User: The target is a bacterial SDR family NAD(P)-dependent oxidoreductase.

Target sequence: MVNNAAISHAGKPGRPLEEVMQANRASVASLEEMRSVWETNVFGVLAVTQAFLPLLRQSKAARIVNVSSALGSLTLNSDPSWPYYGSFEVIYGASKTALNAITLSLAIELKEAKINVRAVSPGFTATALNNFQGTDTVEEGSREPIRVVLDEEGPSGVFTGPGEAMVPW

Starting binder sequence: SLTREEIIERVKEFFRVQREYEEHPEKFEDEELDPEKLRKEYAEDWGNADELPVGVPETGISVIIPARKKPN

Co-folded model of the target and the binder:
């Protein structure tokens, strides 16, 4: 299965982002589309992680880095002063919330095994979201993920974004 | 055994593939995820179980494995 998160379909040419977010609201969202996106973003991530655990346990410094989104932060989505307040929806956004829950659960469980587990947001801008990209370039979107992957001494069970910013769950 | 530069390039390639999928999903085959088959293929291909790839190819799932410590 190719990783095909709902945000990729929200970014599909010919549909304004606002229109897609309105279609994905809890009151009207397609459960069939939700199942498809959640199969990749939630169930697929956990299933691959479980399959790789035997190999991860053989490493002296194993790290799991889950690519999430600040759009899945329950704290930020609950704050009326957040610039993206009102954008929260149950297909993509909530799938990243669930991925964050899986990340935190794994970080707690695997602490004794010294396996580091973190979530990272590539970031986004209002302009890039309006162009269905998330970020403007691969270099911009990969910057924090690269830093976290290379961070051998970093904390487990945290969520960060661009500029090493702590992102609340 | 991966160098710092190799890790950086694998993370960037993951984001390139994900961006291409988002822009041109019709170019990608719809295939069912088989996590155990994927794990076995990577374990066999690496010949060295302490090196797993950055992210699972085409899945967009990021499982980052540093070089493992060998016993003895």
């Amino acid at each position: 299965m190719v990783n095909n998160a709902a945000i990729s379909h929200a970014g599909k040419p010919g549909r304004p982002l606002e229109e897609v977010m309105q279609a994905n609201r809890a009151s009207v969202a397609s459960l069939e589309e939700m199942r498809s996106v959640w199969e990749t973003n939630v169930f697929g991530v956990l299933a691959v992680t479980q399959a790789f655990l035997p190999l991860l346990r053989q490493s002296k410094a194993a790290r799991i880095v889950n690519v999430s989104s600040a759009l899945g932060s329950l704290t930020l989505n609950s704050d009326p002063s957040w610039p993206y307040y009102g954008s929260f929806e149950v297909i993509y956004g909530a799938s990243k919330t669930a991925l964050n829950a899986i990340t935190l659960s794994l970080a707690i469980e695997l602490k004794e095994a010294k396996i580091n587990v973190r979530a990272v947001s590539p970031g986004f801008t209002a302009t890039a979201l309006n162009n269905f990209q998330g970020t403007d370039t691969v270099e911009e979107g990969s910057r924090e993920p690269i830093r976290v992957v290379l961070d051998e001494e970093g904390p487990s069970g945290v969520f960060t974004g661009p500029g090493e910013a702590m992102v609340p769950w | 055994s991966l160098t710092r530069e190799e890790i950086i390039e694998r993370v960037k390639e993951f984001f390139r593939v994900q961006r291409e999928y988002e822009e041109h999903p019709e170019k990608f085959e719809d295939e069912e995820l088989d996590p155990e088959k994927l794990r076995k293929e990577y374990a066999e291909d690496w010949g060295n179980a302490d090196e797993l790839p950055v992210g699972v190819p085409e899945t967009g799932i990021s499982v980052i494995i540093p070089a493992r410590k060998k016993p003895n």

All structures and binding effects here are computed and would need experiments to confirm them.

As a first step, is predicted binding increased, decreased or unchanged by E23A/E58G/S62K?

Expert: Essentially unchanged. Binder Ala23 loses the hydrogen bond to the target's Gln133, so that bond looks dispensable. The pose shifts, and neither Gly58 nor Lys62 in the binder's loop finds a steady partner.

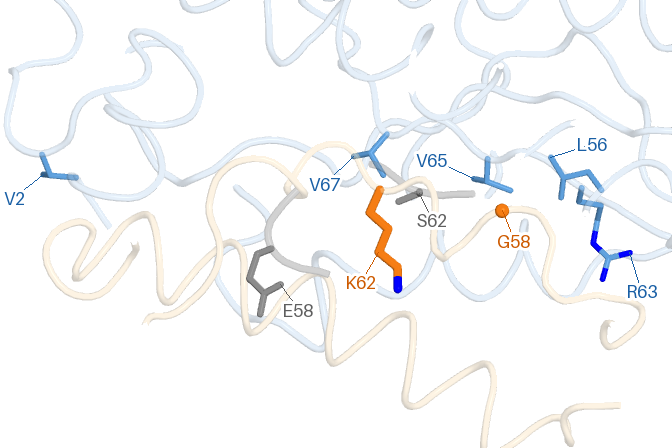
S62K and E58G with target Val2, Arg63, Val65 and Val67, showing old side chains in gray, new ones in orange and target residues in blue. Each close-up shows one of several predicted models, with close polar atoms joined by dashes; the description keeps to bonds found in a majority of the models.

User: Might V11L/R19K be expected to bind more poorly?

Expert: Yes, poorer binding is expected. In the binder's first helix, Leu11 keeps valine's contacts with target Ile146 and Val149. Lys19 rests against target Val138 but loses arginine's hydrogen bonds to Gln133 and the Thr135 backbone. Binder Phe15 also leaves target Pro122. Either mutation could be responsible.

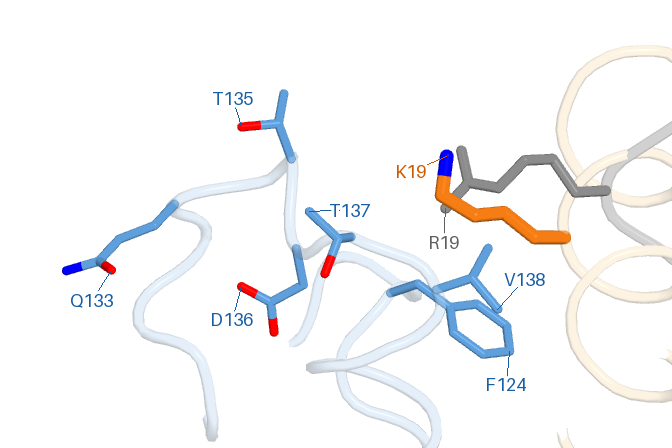
R19K with target Gln133, Thr135 and Val138.

User: Would swapping in E58M/T59G/R68Q improve predicted binding?

Expert: No, it's a lateral change. The pose shifts, but binder Met58 and Gly59 only graze the target, and position 68 has no steady contact before or after.

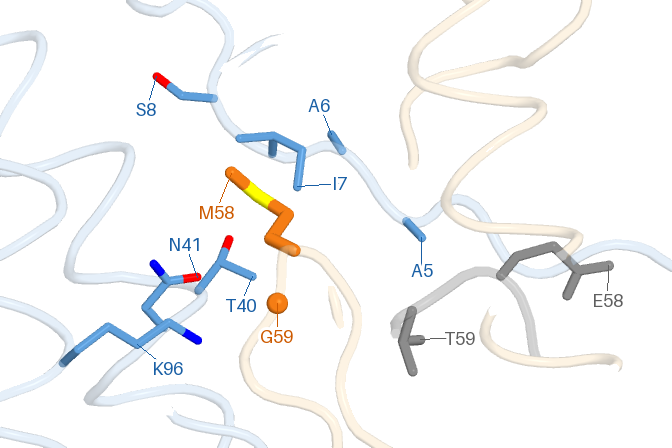
E58M and T59G with target Ala5, Ile7, Thr40 and Lys96, the old binder overlaid on the new pose.

User: Is predicted binding lower or higher after K12R/A49P/L52S?

Expert: Lower. Binder Arg12 adds a salt bridge to target Glu139, and Pro49 makes no steady contact. Ser52, on the binder's first strand, gives up leucine's packing against target Leu55, a hydrophobic loss that may outweigh the new charge pair.

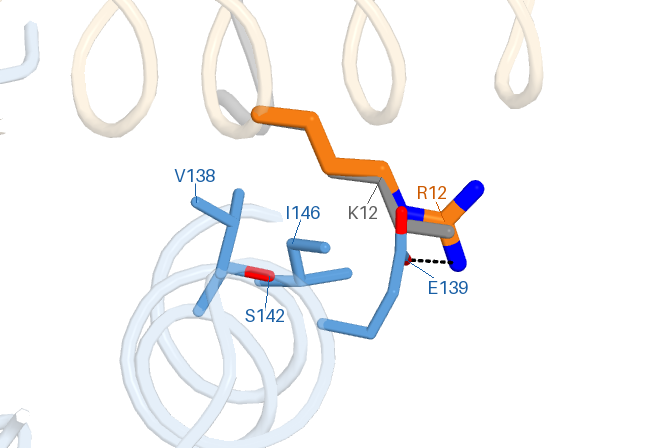
K12R with target Glu139 and Ile146.

User: Would R39E/E58D/K69I tighten or loosen the modelled grip?

Expert: Loosen it, and the binder can no longer be placed reliably. Arg39, in its second helix, had lain against target Ala51, Phe52 and Leu55 and hydrogen-bonded to the Ala51 backbone. Shorter, negative glutamate probably suits that patch poorly, though the other mutations may contribute.

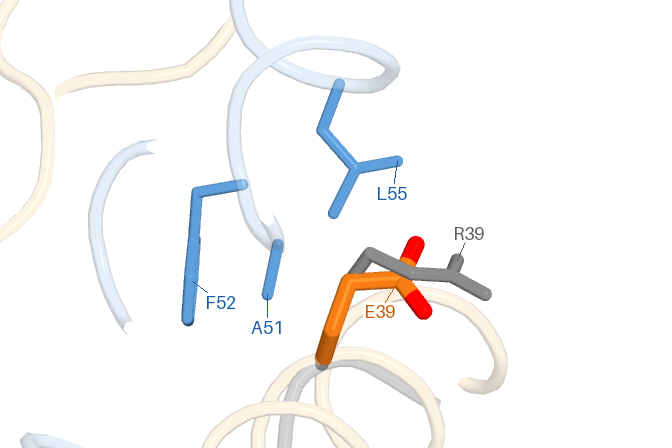
R39E with target Ala51, Phe52 and Leu55.

User: How would you classify the predicted effect of R19Q/P66Q on binding?

Expert: Increased, making this the best design so far. Binder Gln19 trades arginine's hydrogen bonds for packing on target Phe132, Gln133 and Gly134. On the binder's second strand, Gln66 pairs backbones with target Arg63 and touches Val149. In the shifted pose, binder Ser62 also pairs with target Val67. Proline lacks a backbone NH, so removing it plausibly favors strand pairing, although neither mutation is tested alone.

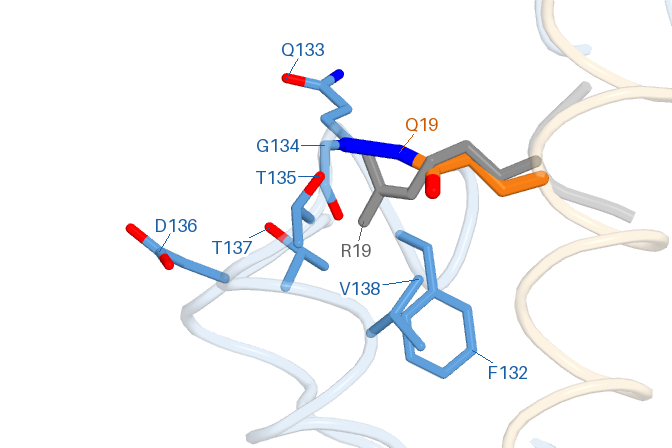
R19Q with target Phe132, Gln133 and Gly134.

User: On that new background, might E58A/A67Q/P71A bind more poorly?

Expert: Yes, that is the prediction. Binder positions 58, 67 and 71 lose their packing on target Met1, Ala62 and Lys60, respectively. Backbone bonds from binder Ser62 and Ile64 to target Val67 and Val65 also disappear, suggesting that the strand pairing frays.

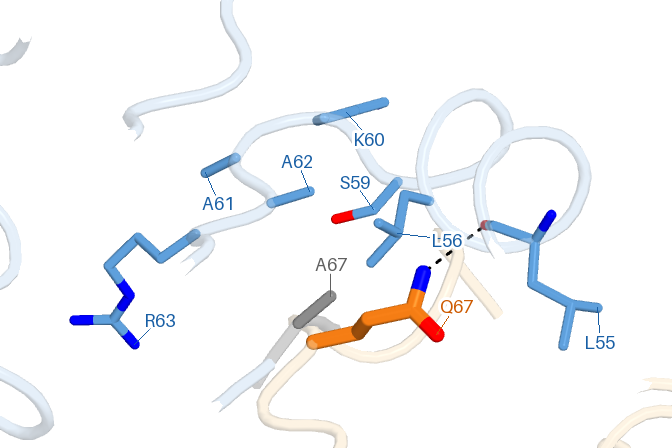
A67Q with target Ser59, Lys60 and Ala62.

User: Would V63P be a predicted improvement on the best design so far?

Expert: No, a setback. Binder Val63 lightly touches target Val45, Val48 and the nearby strand, whereas proline makes no steady contact. The pose shifts, and binder Val11 loses target Pro145 and Val149. Proline probably distorts the binder's second strand.

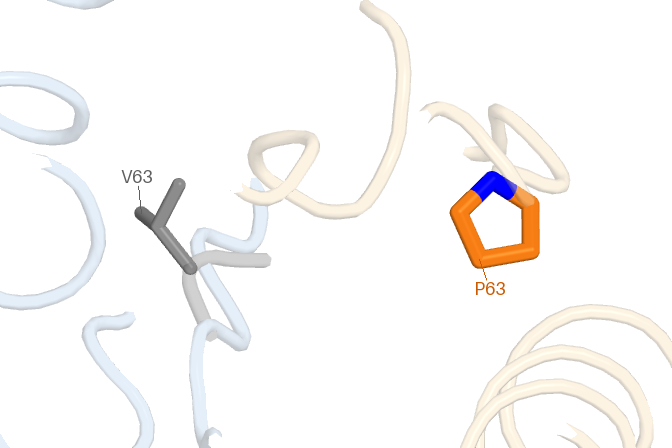
V63P, with the old binder overlaid on the new pose and no target residue near enough to draw.

User: Does R39F/A43V/P71A leave computed binding lower or higher?

Expert: Lower. Binder Phe39 keeps target Ala51 and Leu55 and adds Phe52, but Val43 loses alanine's contact with target Leu55, and Ala71 loses target Lys60. The larger hydrophobic side chains bring no net benefit in this combination.

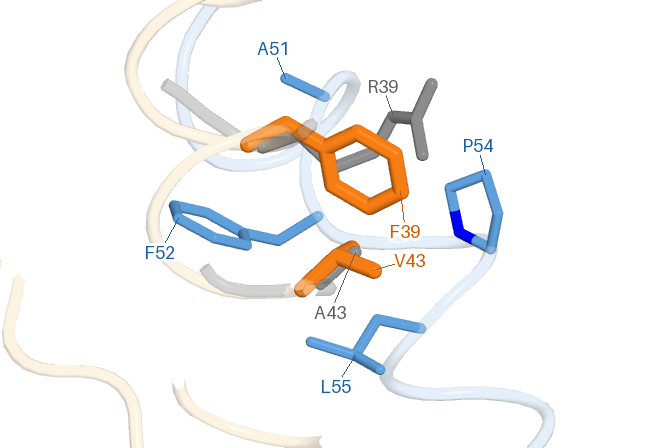
R39F and A43V with target Ala51, Phe52 and Leu55.

User: Is Q18R/Y21R/Q66L expected to tighten or loosen the grip?

Expert: Tighten it, so all three carry forward. The contacts don't explain why. Binder Arg18, previously without a partner, sits near the like-charged target Lys96, and Arg21 loses tyrosine's contacts with target Asn4 and Ala5. Leu66 keeps the backbone pairing with target Arg63, while binder Val54 gains packing on target Phe52.

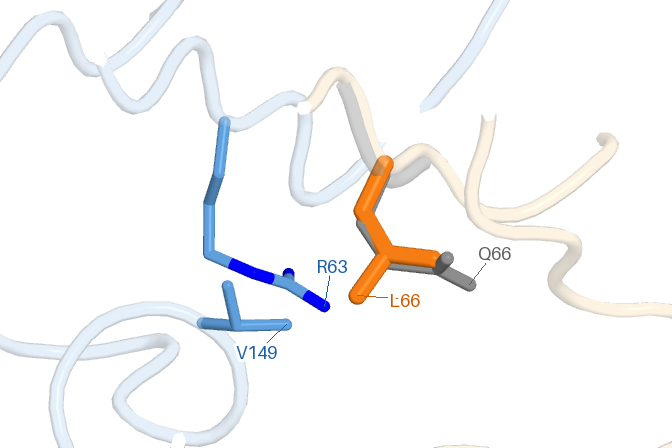
Q66L with target Arg63 and Val149.

User: Is predicted binding increased, decreased or unchanged by A67I?

Expert: Decreased. Binder Ala67 fits against target Ala62, whereas isoleucine contacts Leu55 and Leu56. Binder Ile65 then loses target Leu56, and Trp46 loses target Ser59. Together with the earlier glutamine variant, this suggests there is room for only a small side chain.

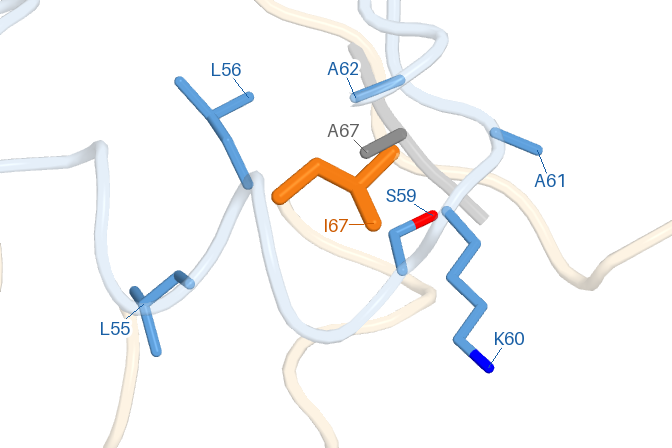
A67I with target Leu55, Leu56 and Ala62.

User: Should we expect R18Q/K37E/E51D to bind more poorly?

Expert: Yes, weaker binding is predicted. Binder Gln18 removes the like-charge pairing with target Lys96, and position 37 stays out of contact. The shorter Asp51 loses glutamate's salt bridge to target Arg63, a possible cost that this step cannot isolate.

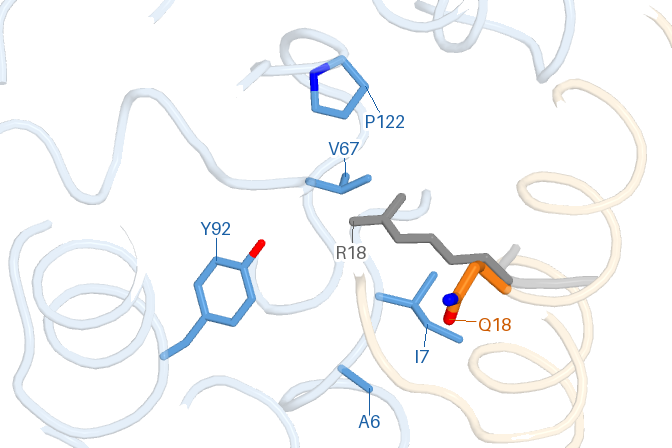
R18Q with target Ala6, Ile7, Val67 and Pro122.

User: Would switching to R4K/E23L/E51L improve modelled binding?

Expert: No, it's a sideways move. Binder Lys4 packs on target Leu150 as arginine does, and Leu23 just brushes target Pro13 and Gln133. Leu51 also gives up the salt bridge to target Arg63, so that bridge appears nonessential and may not explain the previous step.

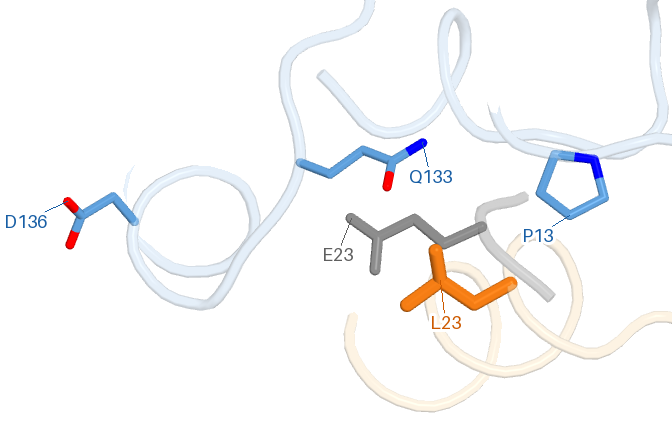
E23L with target Pro13 and Gln133.

User: Is predicted binding lower or higher with V11E/R16Q?

Expert: Much lower. Binder Gln16 retains the contact with target Val138, but Glu11 loses target Val149, keeping only Ile146, and the pose shifts. Placing a charge against this hydrophobic helix face is the likelier cause.

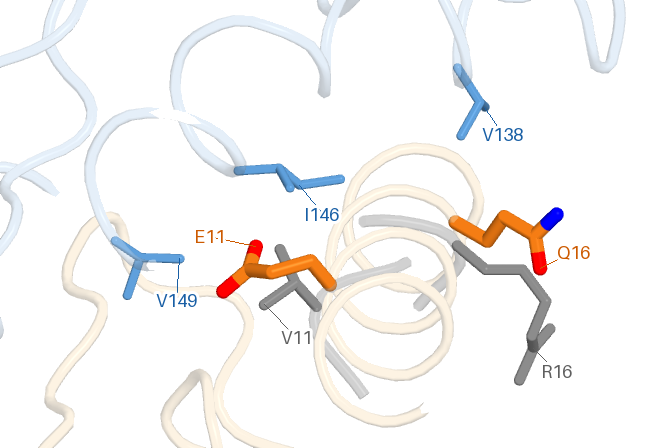
V11E and R16Q with target Val138, Ile146 and Val149.

User: Would S62D tighten or loosen the predicted grip?

Expert: Neither, likely, so Ser62 stays. Binder Asp62 preserves the backbone pairing with target Val67 and adds a salt bridge to Lys96. The cost of stripping water from the charges, or packing lost at binder Val54 and Val63, may cancel the gain.

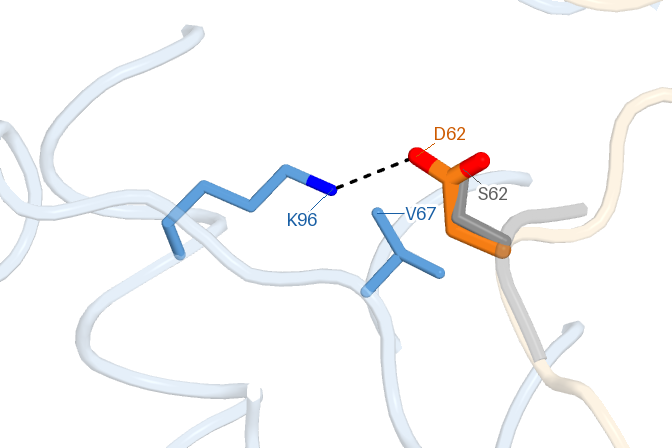
S62D with target Val67 and Lys96.

User: How would you classify predicted binding after R18Q/T59V/K70E?

Expert: Decreased. Binder Val59 grazes target Thr40 as threonine does, and Glu70 moves from target Gln58 and Ser59 to Ser59 and Lys60. Gln18 again has no steady contact. Both variants reverting position 18 fare worse, hinting that arginine helps despite target Lys96, though other mutations accompany it each time.

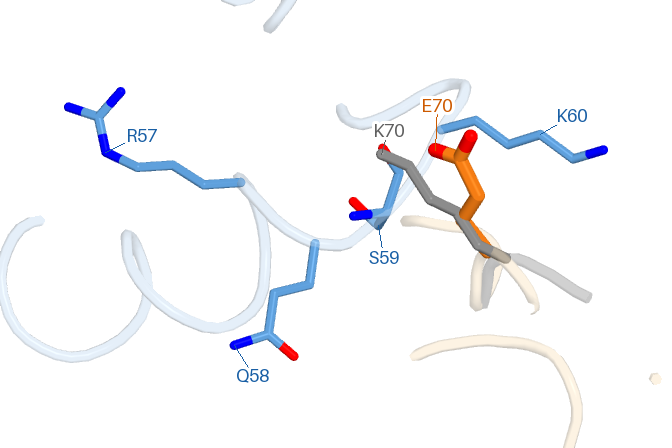
K70E with target Gln58, Ser59 and Lys60.

User: Might V63H/L66D be expected to bind more poorly?

Expert: Yes, far poorer binding is expected. Binder His63 leaves target Val45 and Val48 and pairs backbones with Val2, while Asp66 loses the pairing with target Arg63. The pose shifts, suggesting that these substitutions together pull the binder's strand out of place.

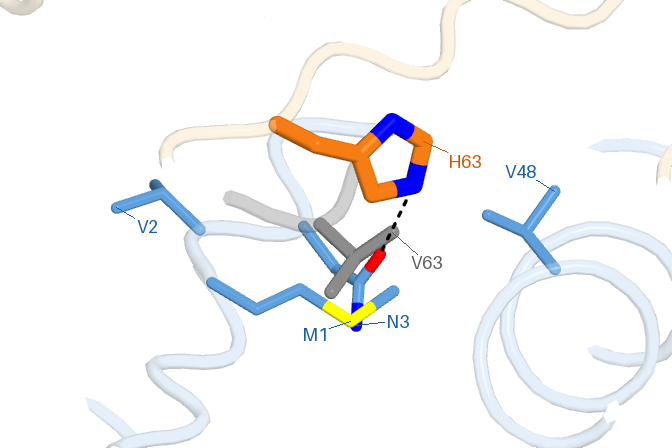
V63H with target Met1, Val2, Asn3 and Val48, the old binder overlaid on the new pose.

User: Would P53L improve on the best design so far in the predictions?

Expert: Yes, an improvement, and it is kept. Neither proline nor leucine at binder position 53 steadily touches the target, so contacts offer no explanation. Leucine may let the binder's first strand adopt a more favorable shape.

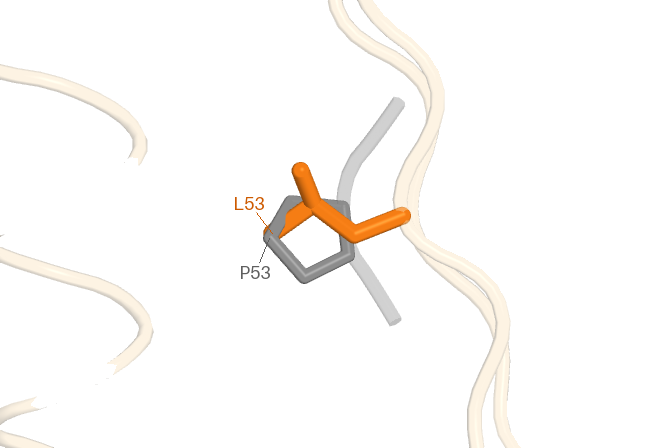
P53L, with no target residue close enough to draw.

User: Which design is best overall, and what does this target want?

Expert: The best carries Q18R/R19Q/Y21R/P53L/P66L. It is predicted to bind far better than the start, with a confidently modelled interface.

Final sequence: SLTREEIIERVKEFFRVRQEREEHPEKFEDEELDPEKLRKEYAEDWGNADELLVGVPETGISVIILARKKPN

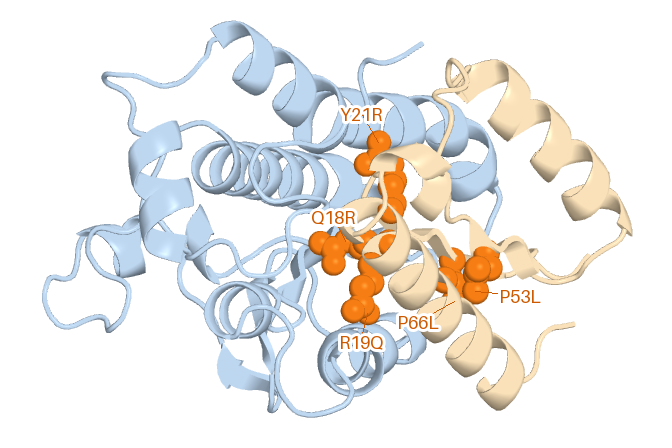
The final complex, with the target pale blue, the binder pale orange and side chains differing from the start as orange spheres.

The predictions favor hydrophobic cover of two target patches. The binder's Ile7, Ile8, Val11 and Phe15 cover the helix bearing target Pro145, Ile146, Val149 and Leu150. Binder Leu38, Tyr42, Ala43, Trp46, Leu52 and the long side chain of Arg39 cover target Phe52 and Leu55.

They also favor backbone pairing of binder Ser62, Ile64 and Leu66 with target Val67, Val65 and Arg63. That stretch appears to suit valine at binder position 63, an uncharged residue other than proline at 66, and a small one at 67. Leucine beats proline at 53, while Arg18 and Gln19 are favored only as parts of combinations.

The predictions argue against proline at binder position 63, bulk at 67 and, less directly, acidic residues at 11, 39 and 66. Added salt bridges bring no predicted gain in these variants, so preserving hydrophobic packing and strand pairing looks more valuable.